# Reading a nanobody interface on CEMIP

The nanobody in this tutorial covers a largely helical surface on a domain of CEMIP (UniProt Q8WUJ3), where aromatic and aliphatic side chains lie beside arginines and lysine. All structures and binding outcomes here are computed, reflecting predicted interface quality with no experiment behind them.

Target sequence: NDFAYIEVDGKKYPSSEDGIQVVVIDGNQGRVVSHTSFRNSILQGIPWQLFNYVATIPDNSIVLMASKGRYVSRGPWTRVLEKLGADRGLKLKEQMAFVGFKGSFRPIWVTLDTEDHKAKIFQVVPIPVVKKKKL

Starting nanobody: QVQLVESGGGLVQPGGSLRLSCAASGFTFSDHSMIWVRQAPGKGPEWIAEIYDSGDTARDDSTKGRFTISRDNAKNTLYLQMTSLKPEDTALYYCARGWSEKSYHNVRGPGTQVTVSS

Structure prediction before any mutation:
Amino acid sequence: NDFAYIEVDGKKYPSSEDGIQVVVIDGNQGRVVSHTSFRNSILQGIPWQLFNYVATIPDNSIVLMASKGRYVSRGPWTRVLEKLGADRGLKLKEQMAFVGFKGSFRPIWVTLDTEDHKAKIFQVVPIPVVKKKKL
Amino acid sequence: QVQLVESGGGLVQPGGSLRLSCAASGFTFSDHSMIWVRQAPGKGPEWIAEIYDSGDTARDDSTKGRFTISRDNAKNTLYLQMTSLKPEDTALYYCARGWSEKSYHNVRGPGTQVTVSS
């Protein structure tokens, strides 16, 4: 249980329940603005709480997600990852870690690591996050 | 108005087959993923399968390939072909529209009852 956490600038955000945990960081200031977890009973059906939560994340936000324990690794909730920049059609394994972005473009640092034993991401994200406009 | 209406449920003996339909109206069906979910009495909802706008599918392993999701975009209709039915498949089956950026509402139908018993 102590190995399933998100860490931002030295501060740890643990979760006590199996499922997924989410940390949102303001892309302009680099400040954590929320930490929320979604237990398996929410993920198992159509997880409107998760959908509503993601919908309210402000644009230009960095969104970190990590699995805890035996999480529900399939189902409609996984579309959230695509909304936050993950490749379409990826299959989650028994563990996952994700660095995503809420906005109109996909930064190069968006990353998903999913493995059967351990998933881990260490990432330095530039602040402020610059909206890419071209062509 | 956005509407989903299921049909095709009923009483069937173990080992039997059913094909469920979900008729959609009020939105551009071909632009959305569609989902089948079931709920047995006293239990939480359980998703069964999702079919994406691309035609790609994802399903829960609990049905072990006995259930096949498909869609006909020309008829605005979602299907679930069920085979080798077991008593534990007894549930209310309903369809739902998958999440999209512009729709946060729970759009689902009232469901169709499937009962598997001898």

Numbering runs sequentially along each chain and follows no antibody scheme. In the starting model, the binder's CDR3 loop sets W99 against target F51, V54, R79, V80 and K83. Its CDR1 meets target I46 and P76, CDR2 reaches R74, R79 and R88, and the framework adds further packing. Each variant is made from and compared with the best design so far, called the incumbent.

## CDR1 and the neighbouring loops

What happens when S33E in CDR1 is paired with V107D in CDR3?

Prediction: S33E/V107D is a poorer predicted binder than the start. Binder S33 only grazes target R79, as binder V107 does target W48. The variant cannot be placed on the target with confidence, so contacts do not tell us which edit is responsible.

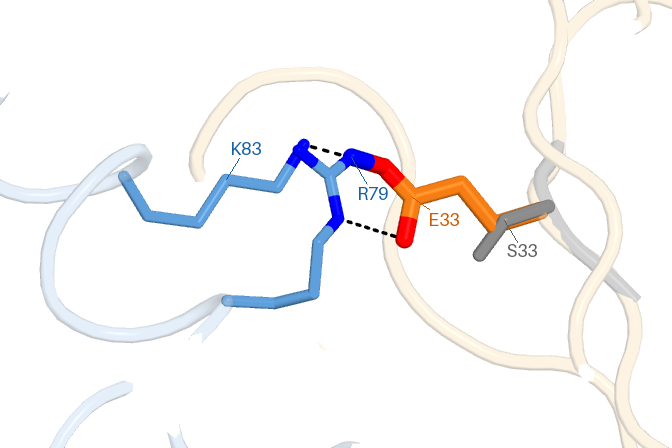
S33E near target R79 and K83, with the old binder laid onto the new pose, the old side chain gray, the new one orange and target residues blue. Here and below, any dashes link polar atoms that lie close in one sampled model; some don't hold up in repeat predictions, and the text doesn't count them.

How does S33K/N106I fare, with lysine in CDR1 and isoleucine in CDR3?

Prediction: A predicted loss, which leaves the start as the incumbent. Binder N106 originally rests against target W48, and the variant has no reliable pose. Lysine might be repelled by target R79, or isoleucine might suit its site badly, but the pair cannot separate these ideas.

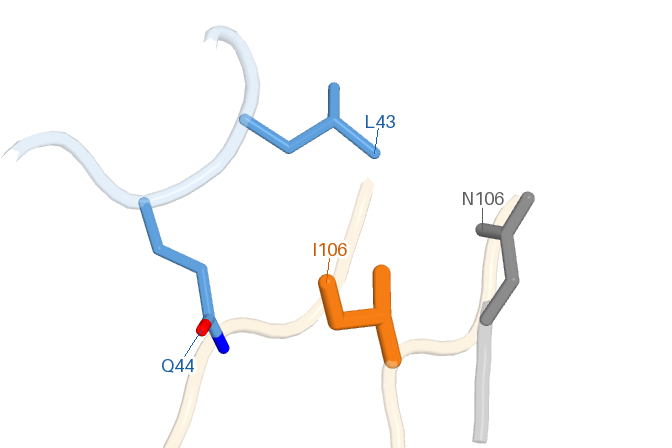
N106I with target L43 and Q44, the old binder superimposed on the new pose.

What about S33E/E50Y, which adds an acid to CDR1 and trades one for tyrosine in CDR2?

Prediction: Predicted binding is about level, and neither edit is kept. Binder E33 now lies against target R79 and forms a salt bridge with it. Binder Y50 packs against target P76, where E50 only skimmed G75, P76 and R79.

Binder Y52 and S54 also gain hydrogen bonds to target E82 and R88, respectively. However, binder W47 and R59 lose their contacts with target R74, and binder Y104 leaves target A55. The gains and losses plausibly cancel.

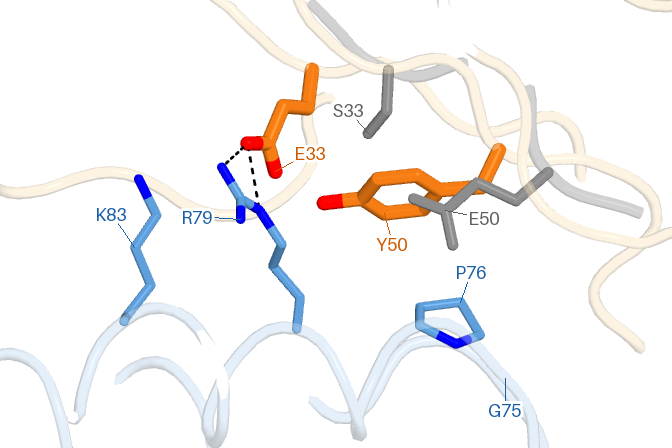
S33E/E50Y beside target G75, P76, R79 and K83.

Where does S33D/A58M rank, with aspartate in CDR1 and methionine in CDR2?

Prediction: It is a better predicted binder, and both edits enter the incumbent. Binder D33 replaces serine's faint contact with a salt bridge to target R79. Binder M58 only brushes target G75 and T78, much as A58 brushed R74.

Elsewhere, binder D53 gains a salt bridge to target R79, and binder D56 gains one to target R88. Matching acids to these arginines is a likely explanation, although neither edit can take the credit alone.

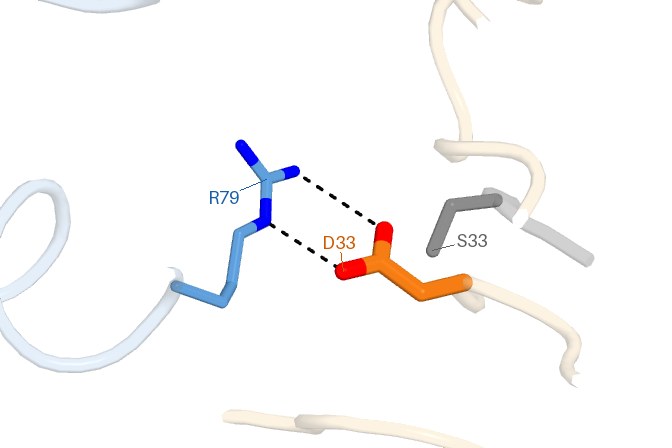
S33D beside target R79.

## The CDR2 edge and the base of CDR3

What follows from M58A/G98A, which restores alanine in CDR2 and adds a methyl group in CDR3?

Prediction: A large predicted loss. In the incumbent, binder M58 makes only light contact, and binder G98 just reaches target F51. The variant has no dependable pose. Glycine takes little room and permits unusual backbone angles, so replacing it may disturb its neighbour W99.

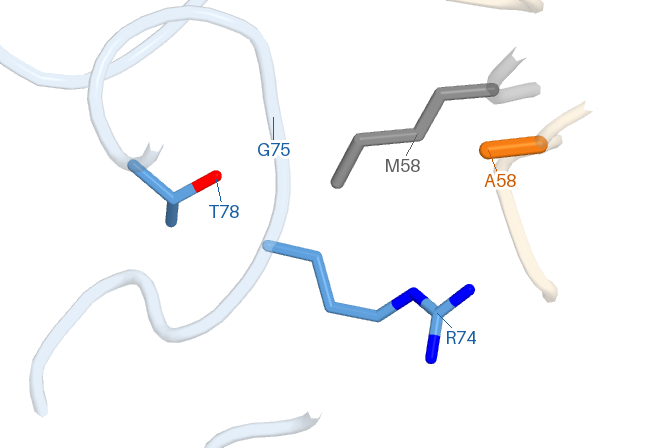
M58A with target R74, G75 and T78.

And M58A/G98S, with a small polar side chain in CDR3?

Prediction: This too is a far poorer predicted binder. The light contacts of binder M58 and G98 give way to an uncertain placement. A need for glycine at position 98 would fit both variants, but both also remove M58, so the cause remains open.

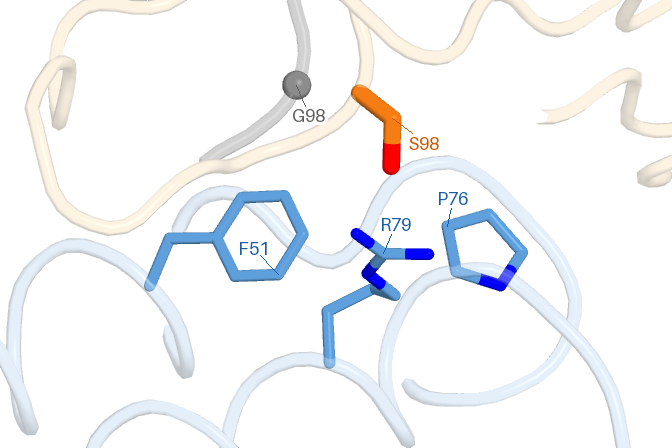
G98S with target F51, P76 and R79.

## CDR3 opposite target W48

How does N106V compare as a single edit?

Prediction: The predicted loss is large. Binder N106 sits against target W48, whereas the valine variant yields no trustworthy pose. Valine removes a polar group and branches close to the backbone, like the earlier isoleucine, and either feature could unsettle the loop.

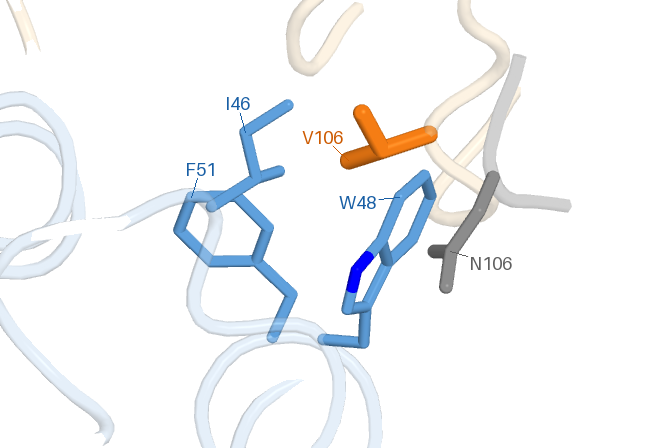
N106V near target I46, W48 and F51, with the old binder overlaid on the new pose.

What does an aromatic ring do here, in N106F?

Prediction: It makes a poorer predicted binder. Binder F106 keeps the contact with target W48 and adds I46. Meanwhile, binder I35 loses target I46, and binder R59 loses its backbone hydrogen bond with target R74. The ring may compete with existing packing, so an added hydrophobic contact need not help the whole interface.

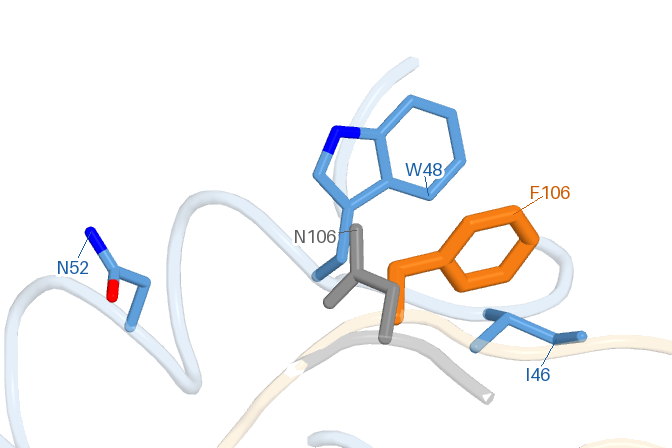
N106F among target I46, W48 and N52.

What if the amide becomes an acid, in N106D?

Prediction: A predicted gain, and the edit is carried forward. Binder D106 rests against target W48 as asparagine did. Binder Y104 gains a backbone hydrogen bond with target N52, and binder Y52 meets target R88, although the bond between binder R59 and target R74 is lost.

Aspartate keeps nearly the shape of asparagine. Together with the hydrophobic variants, this suggests that the position suits a compact polar side chain, though the contacts do not show why the charge helps.

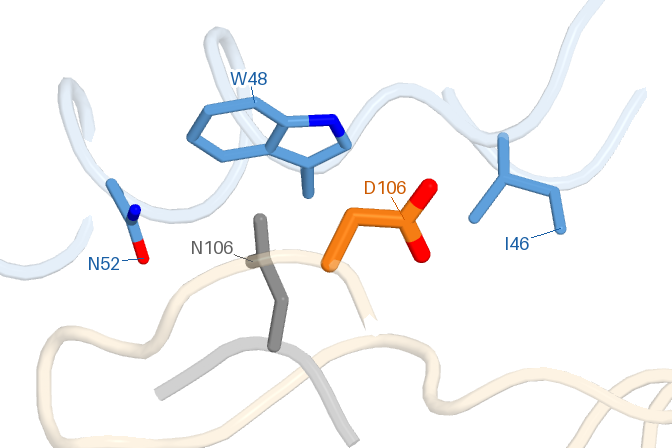
N106D among target I46, W48 and N52.

## The target helix from P76 to K83

How does the incumbent respond to E50W in CDR2?

Prediction: The variant is a poorer predicted binder. Binder E50 lies against target P76, while W50 spreads over G75, P76 and R79. Binder E46 and W47 gain contacts with target Q44, but binder D53 loses its salt bridge to target R79. Binder W99 and Y104 also part from target A55 and W48, respectively, suggesting that the bulky ring shifts the binder at CDR3's expense.

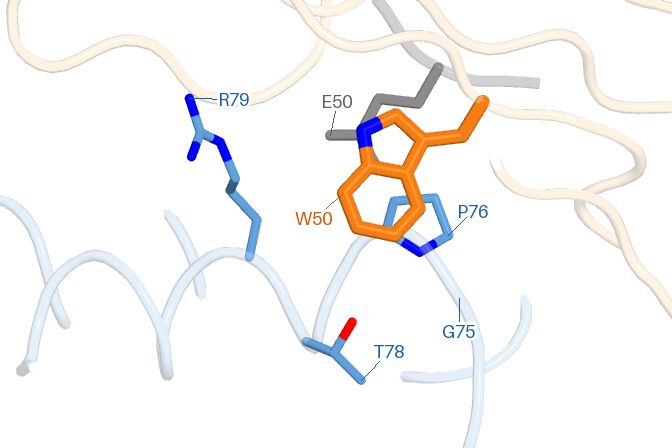
E50W with target G75, P76, T78 and R79.

What comes of D33Y in CDR1?

Prediction: A large predicted loss. The edit removes the salt bridge from binder D33 to target R79, and no convincing pose remains. Because this edit stands alone, it supports the value of aspartate here, though lost charge and added bulk could both matter.

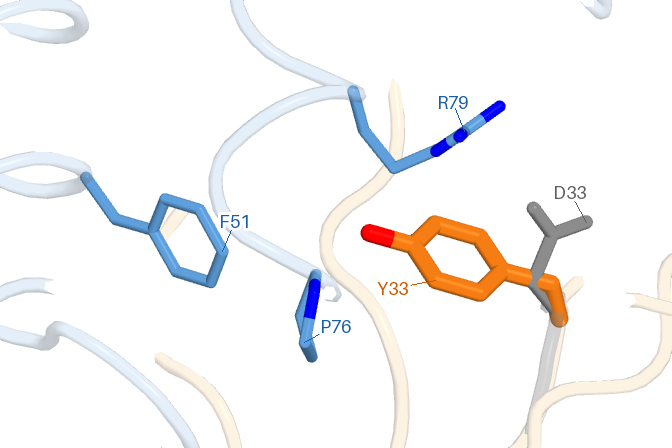
D33Y near target F51, P76 and R79, the old binder superimposed on the new pose.

Where does E50F land, with phenylalanine in CDR2?

Prediction: It brings a predicted loss. Binder F50 keeps glutamate's contact with target P76 and extends to R79. The binder's framework picks up contacts with target Q44, G45 and R74, while binder Y104 loses its backbone hydrogen bond with target N52. As with tryptophan, the framework seems to gain at a cost to CDR3.

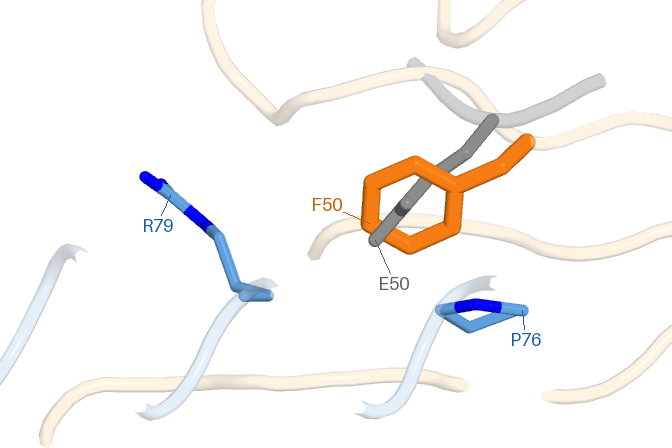
E50F beside target P76 and R79.

What is the effect of reversing a CDR3 charge with E101R?

Prediction: The result is a far poorer predicted binder. In the incumbent, binder E101 forms a salt bridge with target K83, while the variant's placement is unreliable. Repulsion between arginine and that lysine is a reasonable inference.

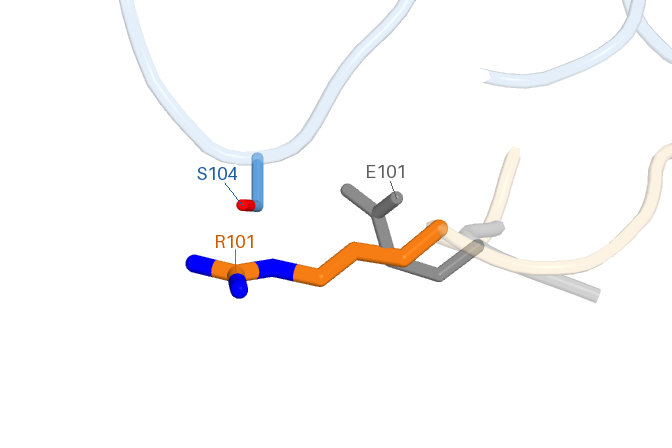
E101R with target S104, the old binder overlaid on the new pose.

How does E50Y fare as a single edit to the incumbent's CDR2?

Prediction: It is a better predicted binder and becomes the incumbent. Binder Y50 lies against both target P76 and R79, where E50 packed against P76 alone. Binder M58 now meets target P76, although binder D53 gives up its salt bridge to target R79.

Tryptophan and phenylalanine also reach P76 and R79, so that packing alone cannot explain the gain. Tyrosine may fit without disturbing CDR3, perhaps helped by its hydroxyl, though no hydrogen bond from it to the target appears.

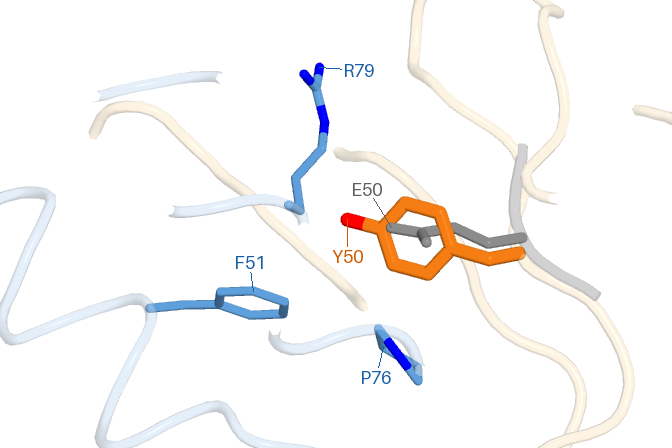
E50Y with target F51, P76 and R79.

## The interface as a whole

The best design overall carries S33D/E50Y/A58M/N106D. It is a far better predicted binder than the start, and its interface is modelled with moderate confidence.

Final nanobody: QVQLVESGGGLVQPGGSLRLSCAASGFTFSDHDMIWVRQAPGKGPEWIAYIYDSGDTMRDDSTKGRFTISRDNAKNTLYLQMTSLKPEDTALYYCARGWSEKSYHDVRGPGTQVTVSS

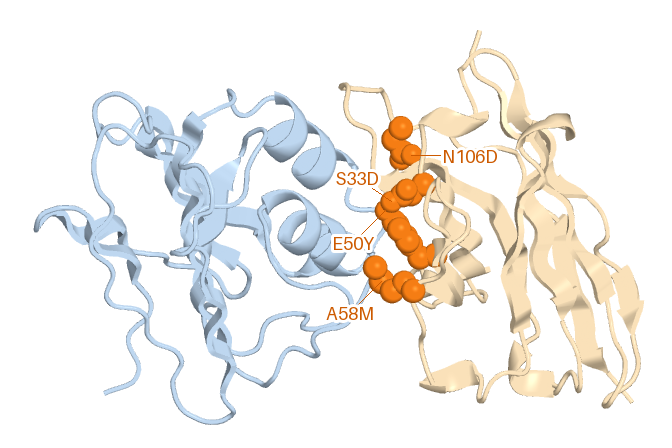
The whole final complex, with the target pale blue, the binder pale orange and the side chains that differ from the start as orange spheres.

The predictions favor acids facing this target's basic residues: binder D33 pairs with target R79, E101 with K83, D56 with R88 and D60 with R74. Single edits support only the first two pairs. Hydrophobic packing comes from binder W99, which spans target F51, V54, A55, R79, V80 and K83, and from binder I35, V37 and W47 around target I46 and P76, though none of these binder residues is varied.

They also favor tyrosine at binder position 50, over target P76 and R79, and a compact polar residue at 106, preferably aspartate, which hydrogen-bonds to target W48 in the final model. Binder M58 and G98 are best kept, since their separate roles are unresolved. The predictions weigh against tyrosine at binder position 33, tryptophan or phenylalanine at 50, arginine at 101 and hydrophobic side chains at 106.